# Fitting a minibinder to a BLUF domain protein

How does a small protein grip a surface that is partly oily and partly charged? The site on this BLUF domain-containing protein from Sphingomonas parva is mostly helical, with tyrosines, leucines and a methionine among arginines and glutamates. A binder has to cover nonpolar surface without stranding polar groups away from water.

Target sequence: MLSETLLRKRHEGKTRTASGWRRPEEGTTLKTLLFVSASRIERTEEAEQLRAIVAAGRRRNASLGVYSALVAARGHFGEVVDGPEDHVDAVMATIAGDPRHERVKVVLEQTVAGAPPRPGMDLVYSGGSLYVARYITPLIELDRGARDQAELASQLLYMIRELARACPS

Starting binder, 81 residues: MRIRVKGEDVELELNIDTKDRKEFLDKGIEYMDLAHEIVEENKGKKVDIELDLGDSKKLISPEYQQLNYDYIKYLNKIAEQ

Here is the predicted structure of the unmutated complex.
Amino acid sequence: MLSETLLRKRHEGKTRTASGWRRPEEGTTLKTLLFVSASRIERTEEAEQLRAIVAAGRRRNASLGVYSALVAARGHFGEVVDGPEDHVDAVMATIAGDPRHERVKVVLEQTVAGAPPRPGMDLVYSGGSLYVARYITPLIELDRGARDQAELASQLLYMIRELARACPS
Amino acid sequence: MRIRVKGEDVELELNIDTKDRKEFLDKGIEYMDLAHEIVEENKGKKVDIELDLGDSKKLISPEYQQLNYDYIKYLNKIAEQ
């Protein structure tokens, strides 16, 4: 039961700072984070820039035990980041500062059970599909009328996960 | 699997006939985009998108498809058969 009071402090600091109190980090608390954003990449540079993003992301994620899956559709990004909570948070801070996109919005964050992911990064879709883009655009700030943000985020998460399952690598 | 776009002035059938999961999902996305484009080009007319999954058929209106969580789920189900 997560009581709010100061469990945040315990979770972030006390778990790591309580030297006389040893509790396994619950196999390291795992987090799934989903964000959306608007791309700043020029269309003519997109293939090369996406390759560079993925290559750098693979290196970063390997060192942190993090997995991420990226969708790029019609000038918009959607990305899932899985891994140990503090490492997911660190990866997200780096991503949020990346100048190749703007209007970054975290639309889902949840603690998950299970084993850590196999580290890595996949570009699970890159293209011009309006259908794919329609999973992303209502979540970006342009659509303040999206009354079902939680449901839309769950739908995007599902799509990204299914596309990732189809990736050969 | 078949994707059919049916209307008074339009009738199109798009077939996906592959066992490769990635190819199946990629083609499904491509064909659904094509079906949506046809529906948009025929806005104001009765046009429906139908998924024929063998044992059952599902009519998908254009509005439903913009939030169609089920589309990817159906593609996966077919690919796993």

All structures and outcomes here are model predictions, not experimental results. Each mutant is built on the current lead, initially the starting binder, and compared with it. Substitutions are always in the binder, and the target's residues are marked as such.

## Mutant 1: K22Y, Q66N

Is the K22Y, Q66N mutant predicted to be better, worse or tied?

Prediction: Worse. In the lead, K22 in helix 1 rests against target A166, while Q66 in helix 3 has no lasting contact. The mutant cannot be placed reliably, so its contacts are unknown. A tyrosine ring may fit poorly where a flexible lysine lay, but either substitution could be responsible.

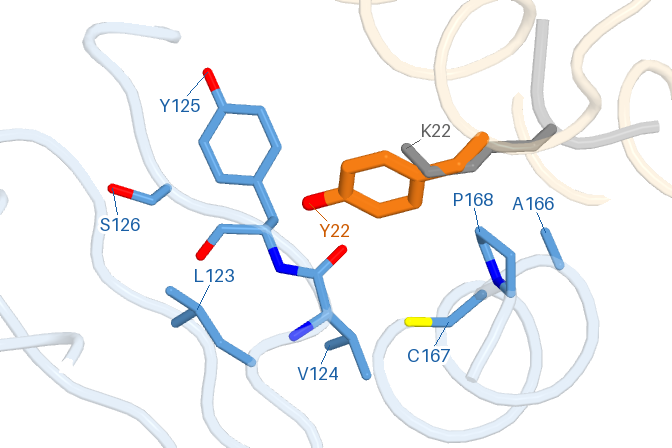
K22Y near target Y125, A166 and C167, with the old side chain gray, the new one orange and target residues blue. Throughout, dashed lines are the polar contacts of just the one model drawn; the text follows the consensus of the predictions, so the two can differ.

## Mutant 2: D33M, E80N

Should we expect tighter or looser binding with D33M and E80N?

Prediction: Looser. D33 in helix 1 touches target S129 and hydrogen-bonds to it and to the backbone of target L130 and Y131. This suits aspartate, whose carboxylate can cap exposed amides at the start of a helix. E80 in helix 3 forms a salt bridge with target R165. Methionine cannot mimic the cap, and asparagine lacks the bridge's charge. Either could explain why no dependable pose emerges.

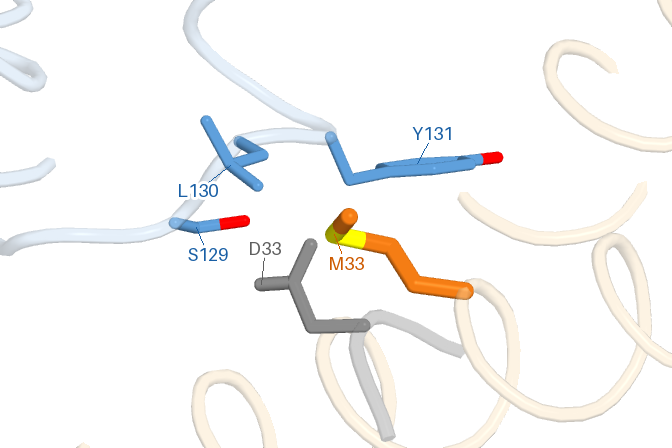
D33M beside target S129, L130 and Y131.

## Mutant 3: D33M, Q65F, K73M

Do D33M, Q65F and K73M give a predicted gain, loss or neutral result?

Prediction: A loss. The carboxylate at 33 is gone again. In helix 3, Q65 only grazes target Y131, and K73 lies against target Y158. Nonpolar replacements could in principle suit those rings, but the mutant's placement is too uncertain to show any such packing.

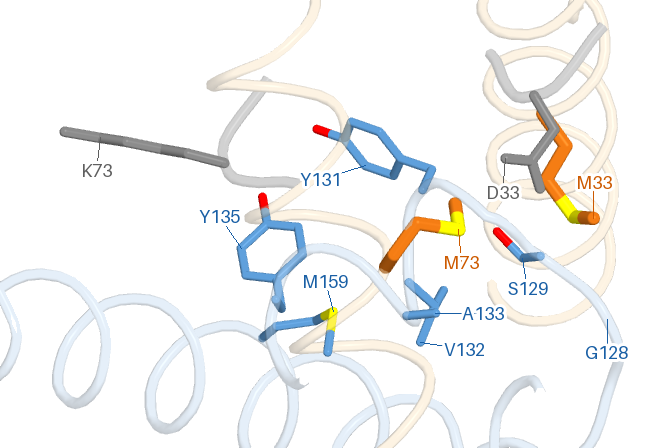
D33M and K73M, overlaid on the earlier design's pose, with target S129, Y131, V132 and M159.

## Mutant 4: I29V, L67V

How does the I29V, L67V mutant compare with the current lead?

Prediction: Worse. I29 in helix 1 sits against target V132, while L67 in helix 3 makes no consistent contact. Valine is shorter than both and favors helices less. Thinner packing or a less stable helix might be why the complex is left unresolved.

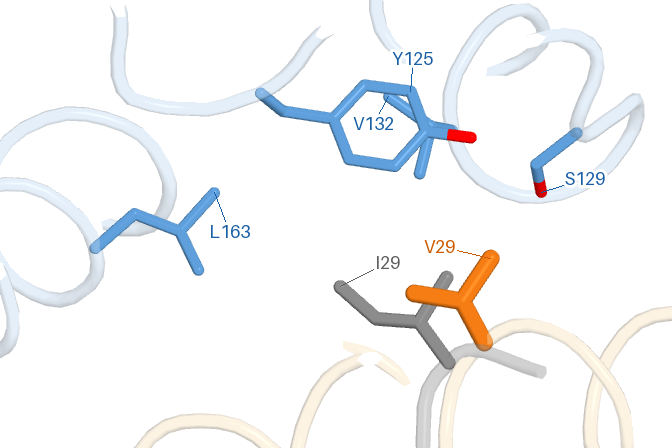
I29V among target Y125, S129, V132 and L163.

## Mutant 5: R21K, K73L

Would R21K with K73L be expected to tighten or loosen binding?

Prediction: Loosen it. R21 in helix 1 forms a salt bridge with target E162 and touches target A166, though it also lies near the like-charged target R165. Lysine keeps the charge with less reach, and leucine shortens the side chain that meets target Y158. Without a trustworthy pose, neither can be singled out.

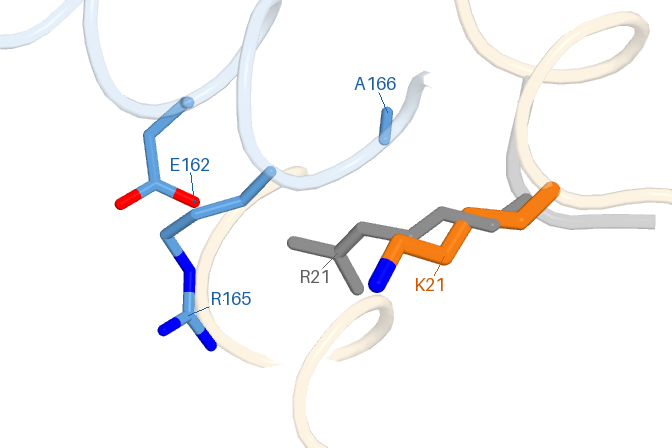
R21K near target E162, R165 and A166.

## Mutant 6: K22Y, Q65I, Q66Y

Gain, loss or neutral: what is predicted for K22Y, Q65I and Q66Y?

Prediction: Loss. Tyrosine again replaces the lysine on target A166, and two helix 3 glutamines with little or no contact become more hydrophobic. No clear binding position results. Both K22Y mutants fare worse, but both also alter Q66, so the cause stays open.

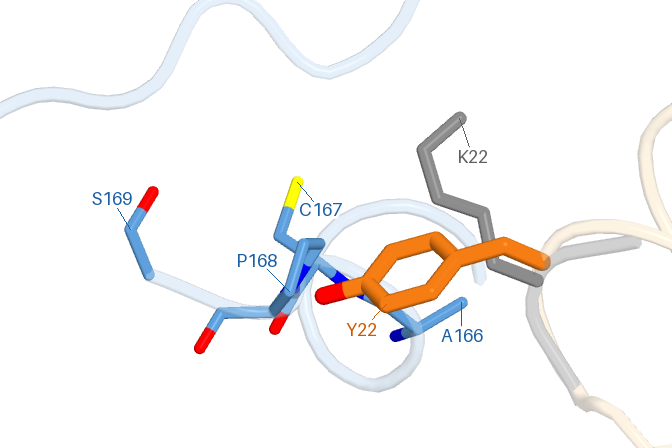
K22Y, overlaid on the earlier design's pose, near target A166, C167 and P168.

## Mutant 7: R21H, D33N

Does the R21H, D33N mutant come out ahead, behind or level?

Prediction: Behind. Histidine is shorter than arginine and mostly neutral, a poor substitute in the salt bridge with target E162. Asparagine keeps the shape of D33 but trades an acceptor oxygen for a donor, which may suit the target's backbone amides less well. These remain inferences, since the pose is uncertain.

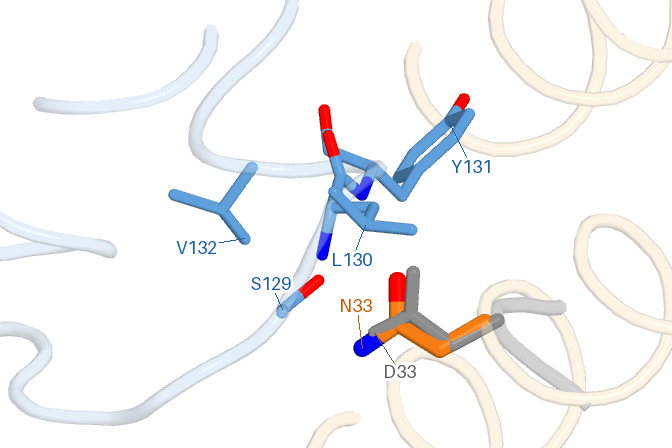
D33N, overlaid on the earlier design's pose, beside target S129, L130, Y131 and V132.

## Mutant 8: E40F, Q65E

Is binding modelled as stronger or weaker with E40F and Q65E?

Prediction: Weaker. E40 in helix 1 just brushes target R134, and Q65 is similarly peripheral at target Y131. One position loses a negative charge and the other gains one. The mutant has no reliable pose, which such light contacts do not explain.

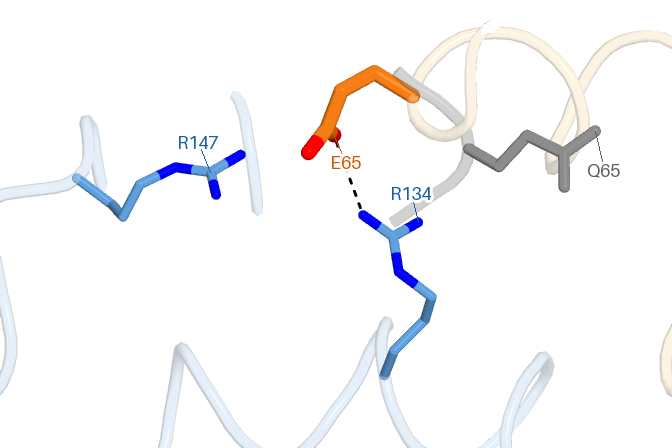
Q65E with target R134 and R147.

## Mutant 9: E40D, Q65N, K73R

Which label fits the prediction for E40D, Q65N and K73R: gain, loss or neutral?

Prediction: Loss. The side chains at 40 and 65 shorten, and the one against target Y158 stays positive. Even these conservative substitutions leave the placement in doubt. That hints at a fragile starting pose, and cautions against reading much chemistry into any one loss.

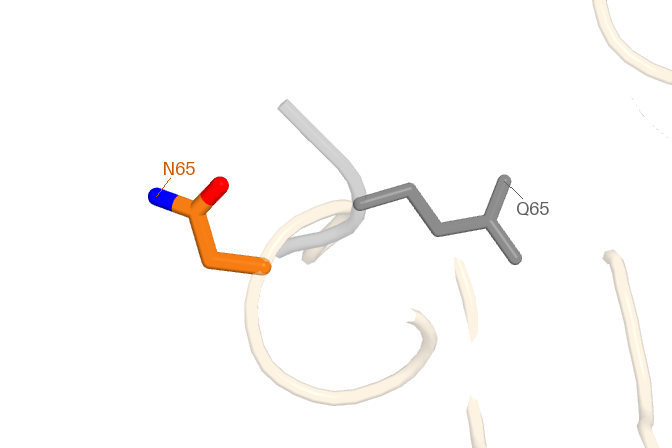
Q65N, overlaid on the earlier design's pose, with no target residue close enough to draw.

## Mutant 10: D33N, E40D

Better, worse or a tie: where do D33N and E40D leave the design?

Prediction: Worse. Position 33 loses its charge beside target S129, and the acid near target R134 shortens. Again no pose can be trusted. A weakened cap is plausible, but E40D also appears in mutant 9, so the blame cannot be assigned.

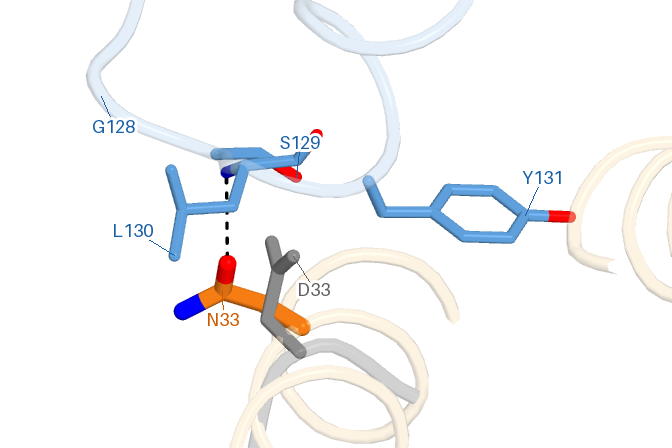
D33N beside target G128, S129, L130 and Y131.

## Mutant 11: R4K, E50N

Is the R4K, E50N mutant expected to hold the target more tightly or more loosely?

Prediction: Far more tightly. Neither position, in strands 1 and 3, keeps contact with the target before or after, yet the pose shifts. Binder L25 and I60 now lie against target E162, and binder I29 reaches target Y125. Binder H36 and N68 stop packing on target Y131, and binder Y69 leaves target Q155.

The effect is presumably indirect, perhaps through the binder's own fold, and the contacts do not reveal which substitution matters. Both carry forward in the new lead, whose shifted pose is now the reference.

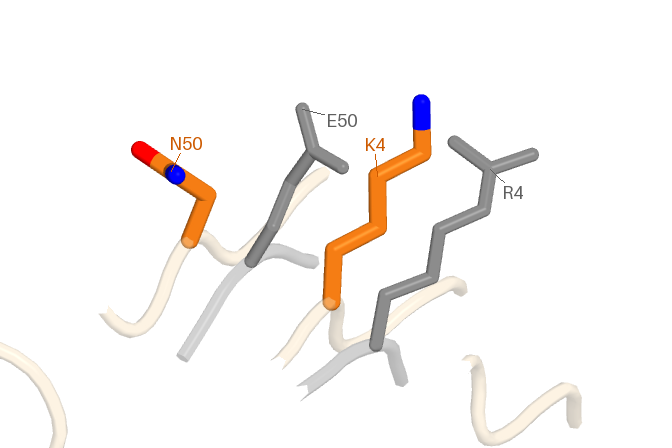
R4K and E50N, with no target residue near enough to be drawn.

## Mutant 12: S61D, Y74W

Do S61D and Y74W amount to a predicted gain, loss or neutral change?

Prediction: Neutral. S61, in a loop, hydrogen-bonds to target E162 through both backbone and side chain. Aspartate keeps only the backbone bond and puts like charges together, but adds a salt bridge with target R165, so the effects may cancel. In helix 3, tryptophan lies against target R134 as tyrosine did. The lead is unchanged.

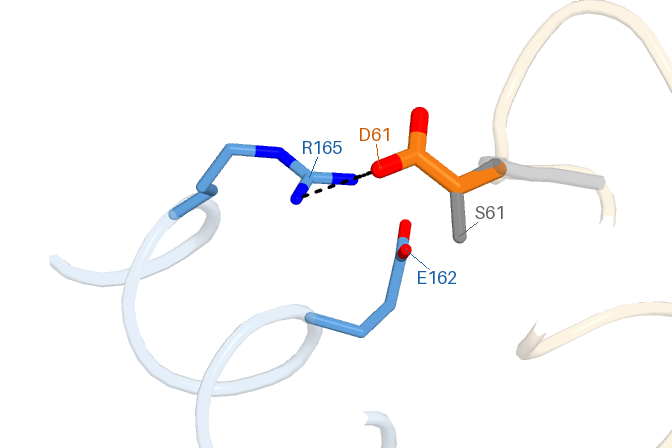
S61D with target E162 and R165.

## Mutant 13: D33A, L67A, D70M

Is the D33A, L67A, D70M mutant better than, worse than or tied with the current lead?

Prediction: Far worse. A33 still touches target S129 but loses the aspartate's hydrogen bonds. L67 now nestles among target Y131, Y135, Q155 and M159, whereas alanine retains only the Q155 contact and a backbone bond to Y135. M70 in helix 3 skims target E151 and Q155, adding little to the aspartate's faint contact. Elsewhere, binder I29 gains target L163 and binder R21 leaves target A166. The lost cap and emptied hydrophobic patch are the likely costs, in unknown proportion.

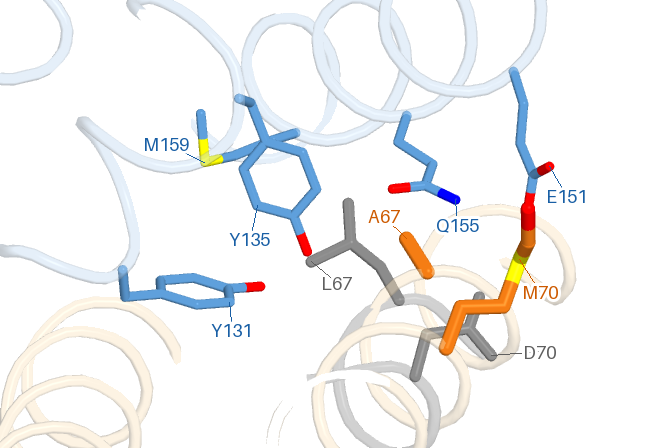
L67A and D70M with target Y131, Y135, E151, Q155 and M159.

## Mutant 14: R21Y, Y71L, Y74K

Should R21Y, Y71L and Y74K strengthen or weaken predicted binding?

Prediction: Weaken it greatly. Y21 looks helpful: it removes a positive charge beside target R165, keeps the packing on target R165 and A166, and hydrogen-bonds to target E162 and R165. In helix 3, however, L71 keeps target Y131 and R134 but loses the tyrosine's contact with target Y135. K74 still touches target R134, now bringing a like charge, and binder Y64 loses its hydrogen bond to target Y131. The helix 3 changes probably outweigh any benefit at 21.

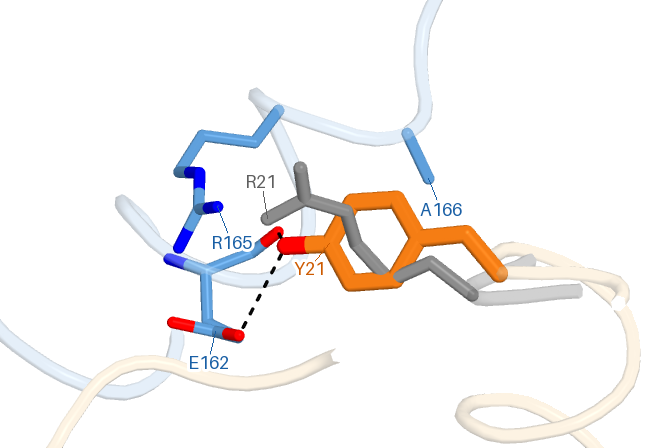
R21Y near target E162, R165 and A166.

## Mutant 15: E63Q, N68F

Is the predicted effect of E63Q with N68F a gain, a loss or neutral?

Prediction: Neutral. In helix 3, Q63 rests on target Y158 as glutamate did, suggesting that charge matters little there. F68 exchanges a hydrogen bond to target Y131 for packing against it. Binder Y64 gains packing on that ring while binder L67 loses it, and binder R21 trades target A166 for a bond to the backbone of target E162. The exchanges appear to balance, and the lead stays.

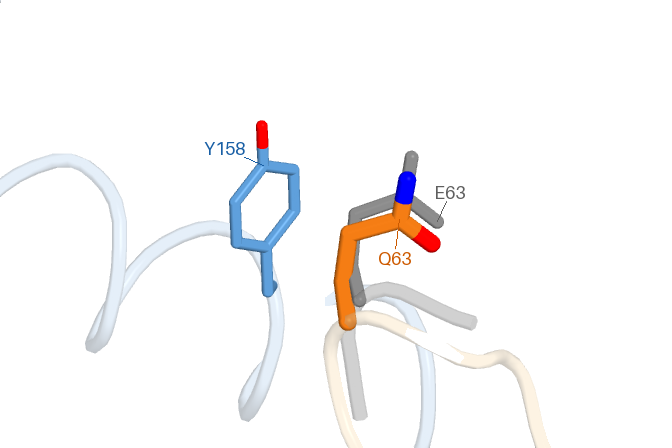
E63Q beside target Y158.

## Mutant 16: R21L, G28A, H36Y

How does the R21L, G28A, H36Y mutant fare: better, worse or tied?

Prediction: Better. All these positions are in helix 1. L21 keeps the packing on target R165 and A166 without arginine's like charge, and in this pose there is no salt bridge with target E162 to lose. A28 stays out of contact but may steady the helix relative to glycine. Y36 rests on target L130 as histidine did. Binder D70 ends up near the like-charged target E151, a possible cost. Relief of repulsion at 21 may help, but no substitution is isolated. All three carry forward.

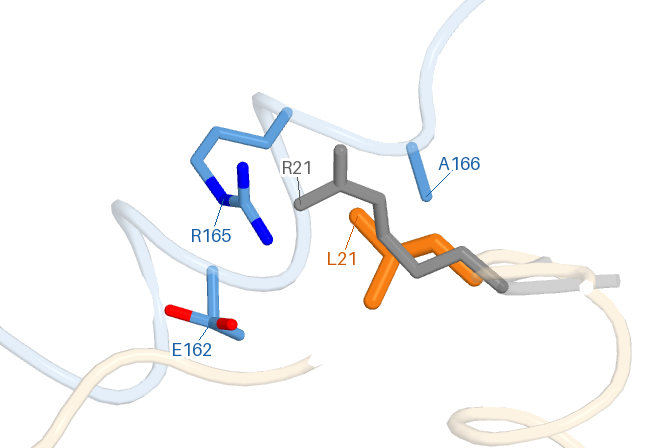
R21L near target E162, R165 and A166.

## What this target wants

The best design is mutant 16, carrying R4K, R21L, G28A, H36Y and E50N. It is predicted to be far better than the start, with a confidently modelled interface.

Final sequence: MRIKVKGEDVELELNIDTKDLKEFLDKAIEYMDLAYEIVEENKGKKVDINLDLGDSKKLISPEYQQLNYDYIKYLNKIAEQ

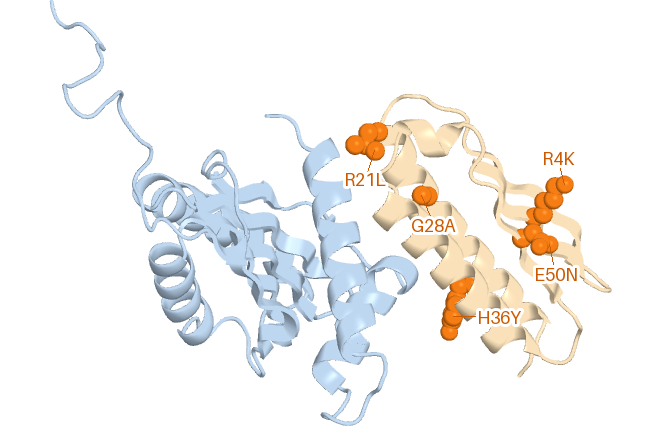
The whole final complex, with the target pale blue, the binder pale orange and side chains that differ from the start as orange spheres.

Because substitutions always come in groups, preferences at single positions are inferences. In binder helix 1, the predictions favor aspartate at 33 to bond with target S129 and the adjoining backbone; every mutant replacing it fares worse. Hydrophobic L25, I29 and M32 cover target L163, Y125, V132 and Y131. Leucine suits position 21, beside target R165, although losing the charge there does not ensure a gain.

In binder helix 3, the predictions favor a large aliphatic residue at 67, against target Y135 and M159, and aromatic rings at 71 and 74, against target R134. Binder S61 and Y64 add hydrogen bonds to target E162 and Y131, respectively. Positions 61, 63, 68 and 74 tolerate the paired substitutions tried in mutants 12 and 15.

The predictions argue against removing the carboxylate at 33, shrinking 67 or 71, and placing positive charge against the target's arginines. They also favor keeping K4 and N50, which together accompany a large gain without touching the target.